Changing a nanobody against a T9SS target domain

The target is the T9SS C-terminal target domain-containing protein from Ignavibacteria, or possibly one domain of it: MQFEFALEQNYPNPFNPVTTINFTLPNVGTTHELSQQAKLTVYNLLGQEVRTLVNEAKPAGSYQIQFDASDLPSGIYFYSLTYGNHIQTRKLALLK

The starting nanobody, numbered sequentially along its chain, was: QVQLQESGGGLVQAGGSLRLSCAASGRTSSLLVMGWFRKAPGKEREFVAAIILSTDTIYYADSVKGRFAFSRDNAKNTVYLQMNSLKPEDTAVYYCVALDDSNDEYPLGNFYDYWGQGTQVTVSS

Predicted structure:
Amino acid sequence: MQFEFALEQNYPNPFNPVTTINFTLPNVGTTHELSQQAKLTVYNLLGQEVRTLVNEAKPAGSYQIQFDASDLPSGIYFYSLTYGNHIQTRKLALLK
Amino acid sequence: QVQLQESGGGLVQAGGSLRLSCAASGRTSSLLVMGWFRKAPGKEREFVAAIILSTDTIYYADSVKGRFAFSRDNAKNTVYLQMNSLKPEDTAVYYCVALDDSNDEYPLGNFYDYWGQGTQVTVSS
Repeated sequence: MQFEFALEQNYPNPFNPVTTINFTLPNVGTTHELSQQAKLTVYNLLGQEVRTLVNEAKPAGSYQIQFDASDLPSGIYFYSLTYGNHIQTRKLALLK
Repeated sequence: QVQLQESGGGLVQAGGSLRLSCAASGRTSSLLVMGWFRKAPGKEREFVAAIILSTDTIYYADSVKGRFAFSRDNAKNTVYLQMNSLKPEDTAVYYCVALDDSNDEYPLGNFYDYWGQGTQVTVSS
């Protein structure tokens, strides 16, 4: 099965205090069972890391994670997904 | 689609003050955040301050809190950074930045959509 790198917009957005993030990790090399380090990190407007949601080796595939921001103040945050040479960032809005 | 124009940089002695301005023009109605970064030689770009335009919530880097004050003029799409008690460590090119609400993704890992050309601030000892 062939997967493409994708980071989806969180849902709901704005959110309070839990949102869902869906992402897809692409095949590594010619076999779909190889893994690379996947990192999904949340940053504040200052660019400071405030949460790491994923930091582990993952094979190609589709994934879903929940982000519970009950300990963070209302505001705008960025979430970035990295996997090998791939990187993508999106923004989300926390409205408590 | 949005242009940012900084002004107000210059040379000042330590302990002095400068006021930076950044005027936004173009399709500004969807801007969500305006702010400032700085870049000193041999250092990474560093966040300085930002405002969420809908709520007027202001954020400062720890290194500038109590010395810098952020403000804006909504009628002119302009933000200001009042820099007081300047130190030689504040020497940098200061960039105005903006975040567009209409942009849903950042494929190169950038956090801010628009960057000005920069204005030099030099603080002598």

All structures, and all judgments that binding rose, fell or held, were computed rather than measured.

The first design changed the binder's leucine 99 to asparagine, aspartate 100 to threonine and glutamate 105 to glutamine, all in CDR3. Leu99 had rested against target Phe78 and Lys91, Asp100 had made a backbone hydrogen bond to Lys91, and Glu105 had formed a salt bridge with target Arg90. Computed against the starting design, the result was strongly negative for binding. The variant could not be placed reliably on the target. Losing a hydrophobic contact and acidic groups near basic residues may have contributed.

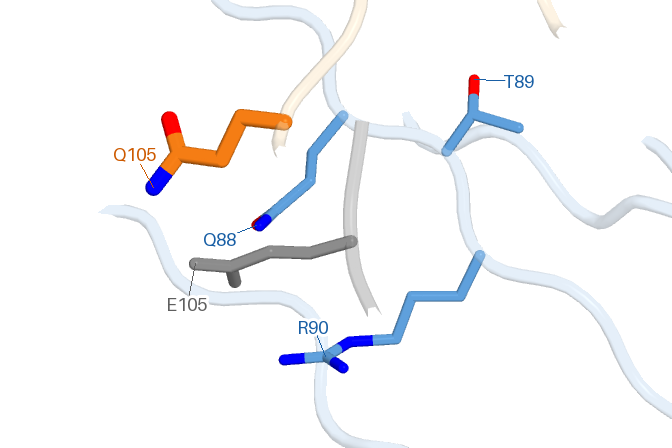
Glutamate 105 to glutamine, laid onto the earlier pose near target Gln88, Thr89 and Arg90, with the old side chain gray, the new orange and the target blue. Only one of the repeated predictions is pictured each time, with dashes for its possible hydrogen bonds; a bond that most other predictions lack is treated as absent in the text.

The next design changed only leucine 99 to phenylalanine, at the contact with target Phe78 and Lys91. According to the prediction, this made the binder worse at holding the target. The ring also reached target Leu45 and Ile76, but contacts with Leu46 and Arg90 were lost elsewhere. Its bulk probably displaced neighbouring parts of the binder.

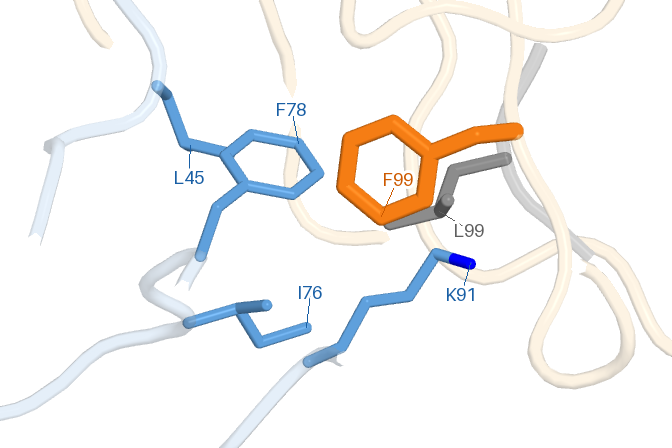
Leucine 99 to phenylalanine, with target Leu45, Ile76, Phe78 and Lys91.

Changing aspartate 113 to glutamine altered a CDR3 residue with no steady target contact. Predicted binding was about level with the starting design. Gln113 only grazed target Lys91, and nearby backbone hydrogen bonds swapped partners, suggesting that this charge was dispensable. The change was not kept.

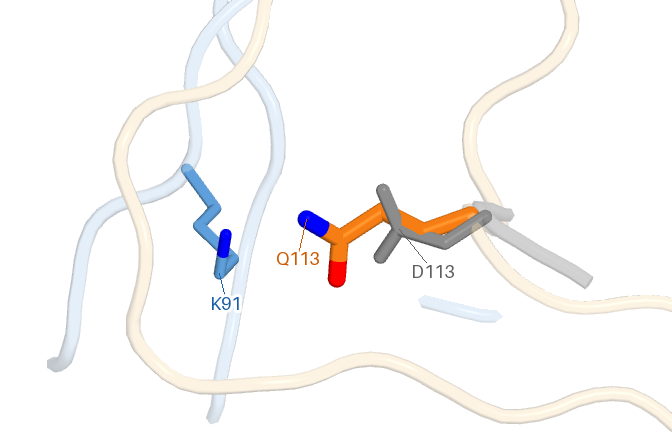
Aspartate 113 to glutamine, with target Lys91.

Another design changed serine 102 to threonine, tyrosine 106 to histidine and proline 107 to glycine. Ser102 had no steady contact, and Pro107 brushed target Ile87 and Gln88. Tyr106 lay against target Thr89, paired backbones with it and hydrogen bonded to Lys91. The computed call was that binding went up, and this became the current lead. His106 kept those interactions and also nestled against target Phe78, Arg90 and Lys91, while binder Leu108 reached target Ile87. Thr102 and Gly107 made no steady contact. A smaller ring beside a flexible glycine may have let the loop settle closer, though no single change could be credited.

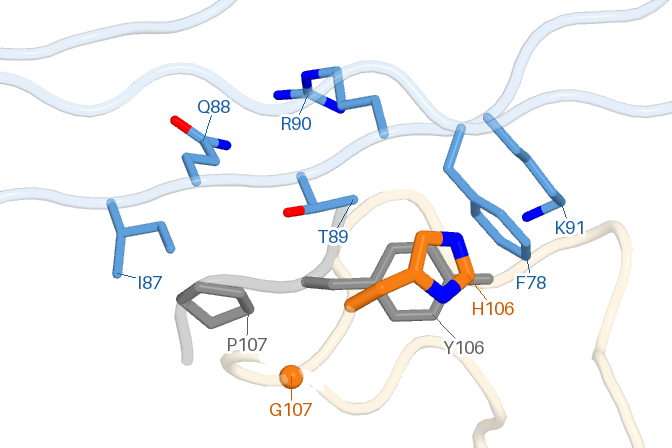
Tyrosine 106 to histidine and proline 107 to glycine, with target Phe78 and Ile87 through Lys91.

Next came aspartate 104 to leucine and phenylalanine 111 to tyrosine. Asp104 had a backbone hydrogen bond to target Arg90, and Phe111 sat against target Tyr43, Phe78 and Thr89. Computed against the current lead, the pair was very unfavourable for binding. No dependable pose emerged. Removing a charge near Arg90 or adding a hydroxyl among aromatic rings could have been responsible.

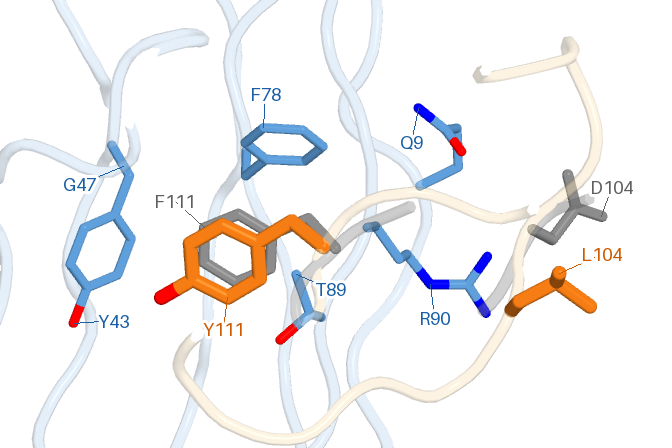
Phenylalanine 111 to tyrosine and aspartate 104 to leucine, with target Tyr43, Phe78, Thr89 and Arg90.

The following design changed aspartate 104 to glutamine, histidine 106 to glutamine and tyrosine 112 to valine. Asp104 bonded to target Arg90, His106 touched Phe78 and Thr89 through Lys91, and Tyr112 hydrogen bonded to the target's Leu45 backbone. The prediction was a binder far worse at holding the target, with no trustworthy placement. Valine's side chain cannot hydrogen bond and glutamine lacks a flat ring, so several supports may have gone together.

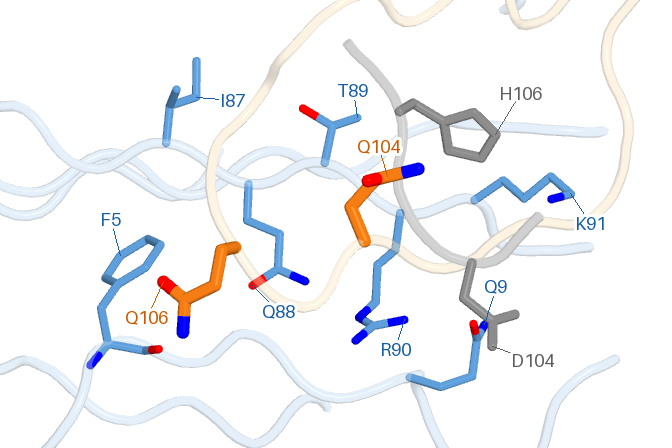
Histidine 106 and aspartate 104 to glutamine, laid onto the earlier pose near target Gln88 through Lys91.

Changing glutamate 105 to aspartate shortened a side chain that, in the current lead, hydrogen bonded to target Gln88. Predicted binding rose, and this design took over as the current lead. Asp105 bonded to the backbone of target Thr89, although binder Leu108 left target Ile87. The shorter side chain kept the charge and probably held the loop to the strand with less freedom to move.

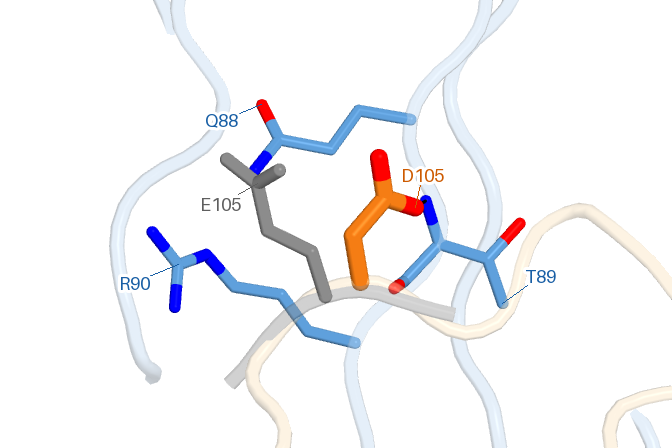
Glutamate 105 to aspartate, with target Gln88, Thr89 and Arg90.

Then came histidine 106 to tyrosine and glycine 107 to leucine. His106 lay against target Phe78 and Thr89 through Lys91, while Gly107 just skimmed Thr89. The computed call was that binding went down. Tyr106 reproduced the histidine's contacts, Leu107 found no steady partner, and binder Asp100 lost its backbone bond to Lys91. Binder Leu108 gained target Tyr43 and Ile87, so contacts alone did not explain the decline. Giving up glycine's flexibility may have mattered.

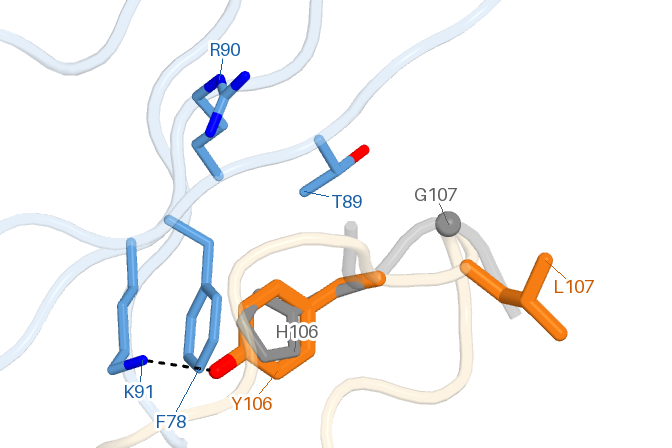
Histidine 106 to tyrosine and glycine 107 to leucine, with target Phe78, Thr89, Arg90 and Lys91.

A further design changed threonine 102 to glutamate and phenylalanine 111 to tyrosine. Thr102 had grazed target Lys91, and Phe111 lay among target Tyr43, Phe78 and Thr89. Against the current lead, the computed result was sharply negative for binding. Glu102 made no steady contact. Tyr111 kept the same neighbours, but binder His106 lost Phe78 and binder Asp101 lost a backbone bond to Lys91. The hydroxyl may have unsettled the loop, though the glutamate could have shared the blame.

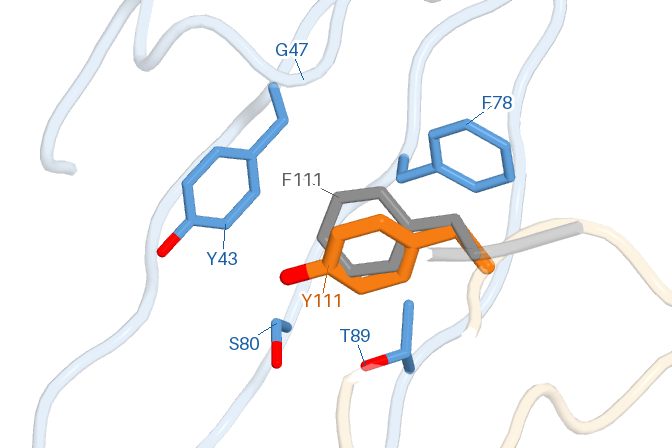
Phenylalanine 111 to tyrosine, with target Tyr43, Gly47, Phe78, Ser80 and Thr89.

Changing glycine 109 to arginine and asparagine 110 to proline altered CDR3 residues that had no steady target contact. According to the prediction, the pair made the binder better at holding the target, and it became the current lead. Arg109 lay against target Tyr43, while Pro110 made no steady contact. Binder Asp104 and Gly107 gained backbone hydrogen bonds to target Gln88 and Thr89 respectively, and Asp105 settled against Gln88. Arginine stacks well on aromatic rings and proline stiffens a loop, so either or both may have helped.

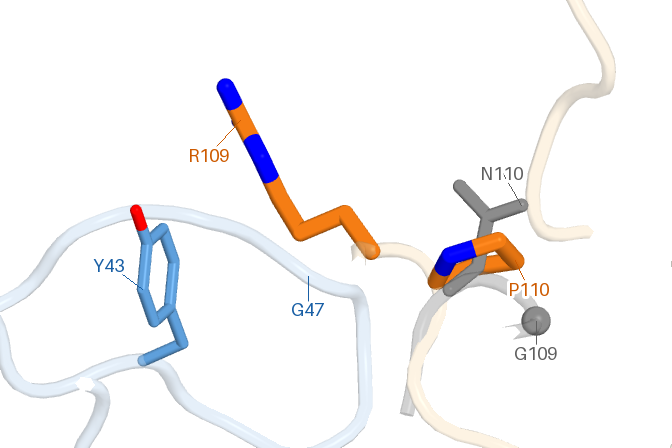
Glycine 109 to arginine and asparagine 110 to proline, the old binder laid onto the new pose, with target Tyr43 and Gly47.

The next design changed histidine 106 to phenylalanine and arginine 109 to histidine, at the contacts with target Phe78 and Thr89 through Lys91, and with Tyr43, respectively. Predicted binding fell far below the current lead. Phe106 touched only Thr89 and Lys91 and lost its hydrogen bonds, His109 left Tyr43, and neighbouring bonds to the strand disappeared. Histidine and tyrosine had both bonded to Lys91 from position 106, suggesting that the ring there needed a polar group.

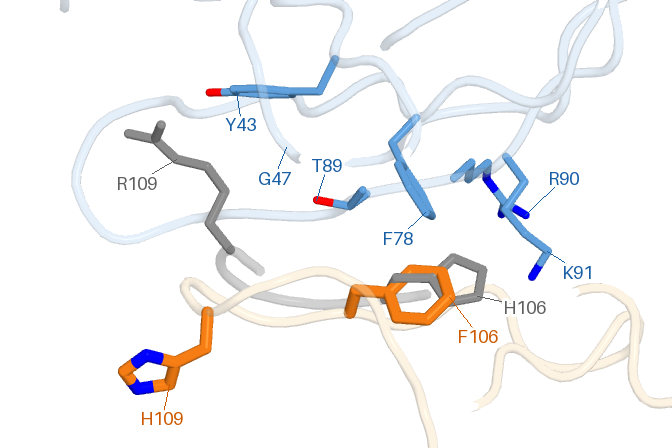
Histidine 106 to phenylalanine and arginine 109 to histidine, with target Tyr43, Phe78 and Thr89 through Lys91.

Another design changed leucine 32 to glutamate in CDR1 and leucine 99 to asparagine. Leu32 had leaned on target Ile76 and Lys91, and Leu99 on target Phe78. The computed call was a steep drop in binding. Glu32 formed a salt bridge with Lys91 but left Ile76, Asn99 only brushed Phe78 and Lys91, and binder Asp101 and Asn103 lost backbone bonds to Lys91. The new charge pair apparently could not replace the hydrophobic cover.

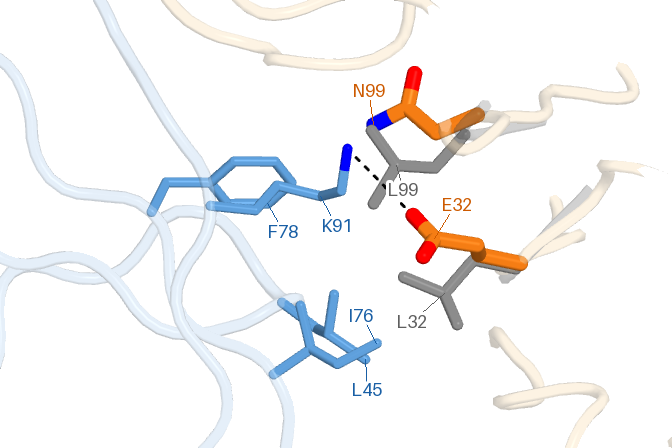
Leucine 99 to asparagine and leucine 32 to glutamate, with target Leu45, Ile76, Phe78 and Lys91.

Next were aspartate 101 to tyrosine, aspartate 105 to asparagine and phenylalanine 111 to tyrosine. Asp101 had a backbone bond to target Lys91, Asp105 touched Gln88 and bonded to the Thr89 backbone, and Phe111 met Tyr43, Phe78 and Thr89. Computed against the current lead, the set was heavily negative for binding. Tyr101 merely skimmed target Asn13, and both Asn105 and Tyr111 lost Thr89. The loop's hold on the strand probably loosened, despite a new salt bridge from binder Asp113 to Lys91.

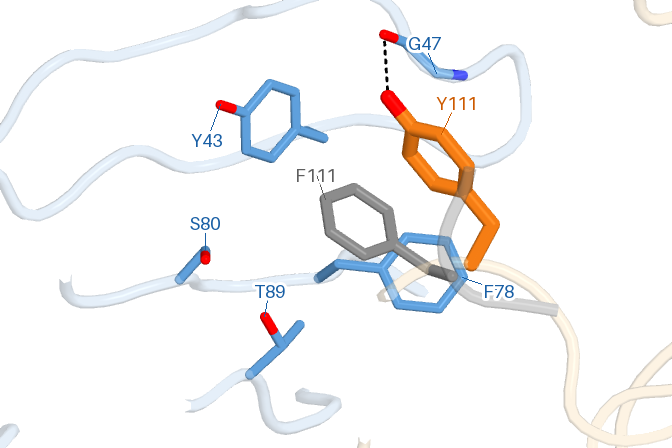
Phenylalanine 111 to tyrosine, with target Tyr43, Gly47, Phe78, Ser80 and Thr89.

The following design changed isoleucine 52 to glutamate in CDR2, aspartate 105 to phenylalanine and leucine 108 to tryptophan. Ile52 had touched target Leu45 and Ile76, Asp105 had engaged Gln88 and Thr89, and Leu108 was back against Ile87. The prediction was a binder worse at holding the target. Glu52 met Leu45 and Gly75 and bonded to the Ile76 backbone, Trp108 added target Thr82, and Phe105 made only glancing contact. The gains may have been outweighed by losing the Thr89 bond and placing a charge beside Leu45.

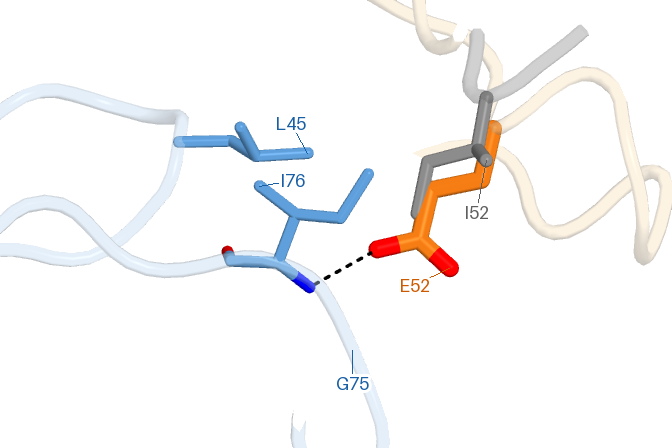
Isoleucine 52 to glutamate, with target Leu45, Gly75 and Ile76.

Changing tyrosine 59 to phenylalanine removed the hydroxyl from a CDR2 ring resting on target Leu45 and Leu46. Predicted binding was essentially flat, and the current lead stayed. Phe59 kept the same contacts, implying that the hydroxyl contributed little.

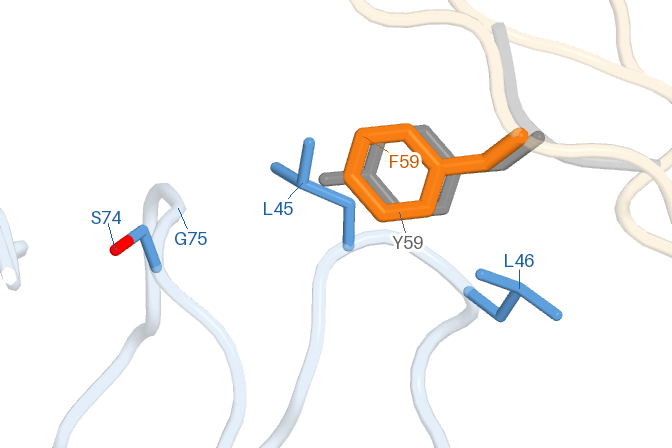
Tyrosine 59 to phenylalanine, with target Leu45, Leu46, Ser74 and Gly75.

Then came tyrosine 59 to glycine and tyrosine 112 to threonine. Tyr59 covered target Leu45 and Leu46, and Tyr112 bonded to the Leu45 backbone. The computed call was that binding fell greatly, and the pose was too uncertain to read. Glycine offers no covering surface and threonine has a much shorter reach, so this target loop probably lost support from both.

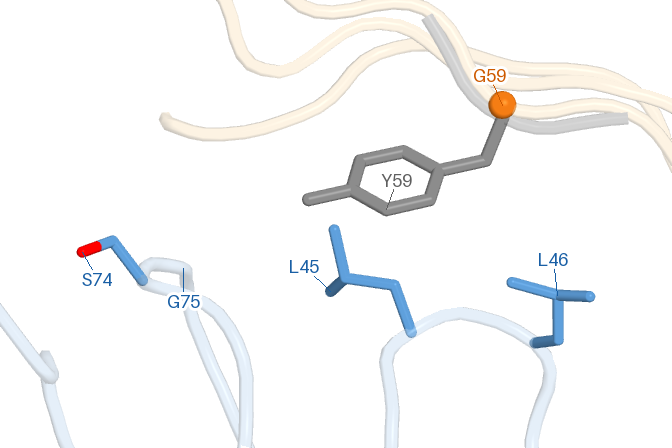
Tyrosine 59 to glycine, laid onto the earlier pose, with target Leu45, Leu46, Ser74 and Gly75.

A further design changed aspartate 105 to threonine and phenylalanine 111 to methionine. Asp105 had engaged target Gln88 and Thr89, and Phe111 target Tyr43, Phe78 and Thr89. The computed result was far poorer binding than the current lead. Thr105 kept the Thr89 bond but left Gln88, and Met111 kept the same neighbours. Elsewhere, binder Leu32 lost target Lys91 and Ile52 lost Ile76, while polar contacts shifted. A flexible methionine may have filled the aromatic site less well, though the lost charge could also have mattered.

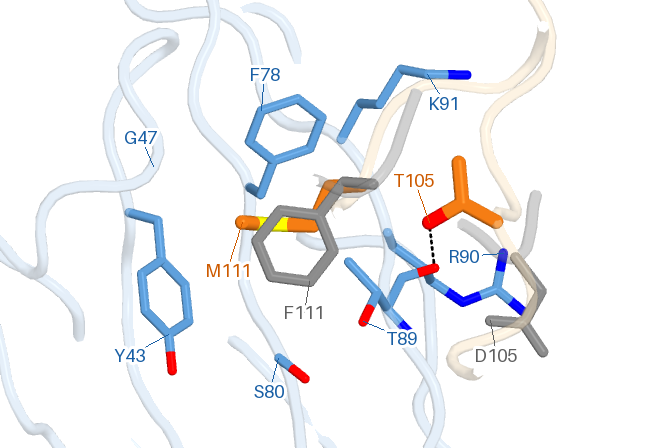
Phenylalanine 111 to methionine and aspartate 105 to threonine, with target Tyr43, Phe78 and Thr89 through Lys91.

One design changed phenylalanine 111 to tyrosine alone, beside target Tyr43, Phe78 and Thr89. According to the prediction, the binder held the target less well. Tyr111 kept those contacts, while binder Asp104 moved its backbone bond from target Gln88 to Arg90. The hydroxyl itself thus carried a cost, perhaps through crowding or burial without a partner. The larger falls seen earlier with Tyr111 probably also involved the accompanying changes.

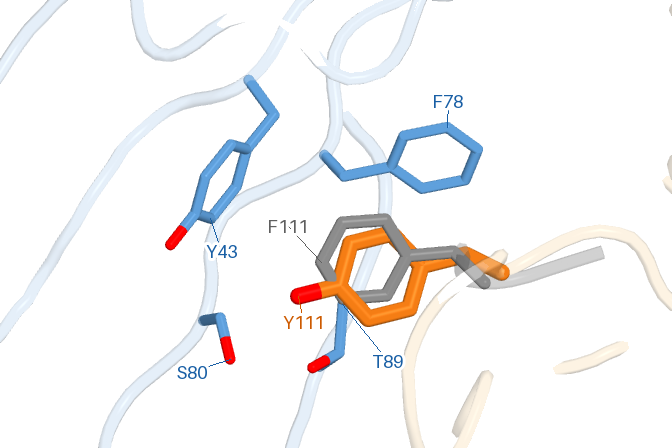
Phenylalanine 111 to tyrosine, with target Tyr43, Phe78, Ser80 and Thr89.

The best design carried serine 102 to threonine, glutamate 105 to aspartate, tyrosine 106 to histidine, proline 107 to glycine, glycine 109 to arginine and asparagine 110 to proline. It had a confidently modelled interface and was predicted to bind far better than the start: QVQLQESGGGLVQAGGSLRLSCAASGRTSSLLVMGWFRKAPGKEREFVAAIILSTDTIYYADSVKGRFAFSRDNAKNTVYLQMNSLKPEDTAVYYCVALDDTNDDHGLRPFYDYWGQGTQVTVSS

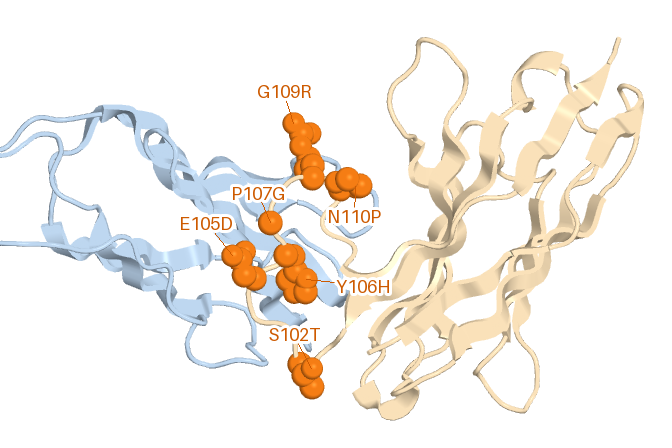
The whole final complex, target pale blue and binder pale orange, with side chains that differ from the start as orange spheres.

Against this target, the predictions favoured hydrophobic cover over Leu45, Leu46, Ile76 and Phe78. The binder supplied it with Leu32, Val33, framework Phe47, Ile52, either tyrosine or phenylalanine at 59, and leucine rather than a larger ring at 99. Binder Tyr112 added a hydrogen bond to the Leu45 backbone, and phenylalanine at 111 best suited the site formed by target Tyr43, Phe78 and Thr89.

They also favoured a CDR3 hydrogen bonded along the target strand from Gln88 to Lys91, with a short acidic side chain at 105 and a polar ring at 106. Histidine 106 with glycine 107, and arginine 109 with proline 110, were supported only as combinations. The predictions argued against a hydroxyl at 111, extra bulk at 99 and designs that traded hydrophobic cover for polar groups, even when a new salt bridge appeared.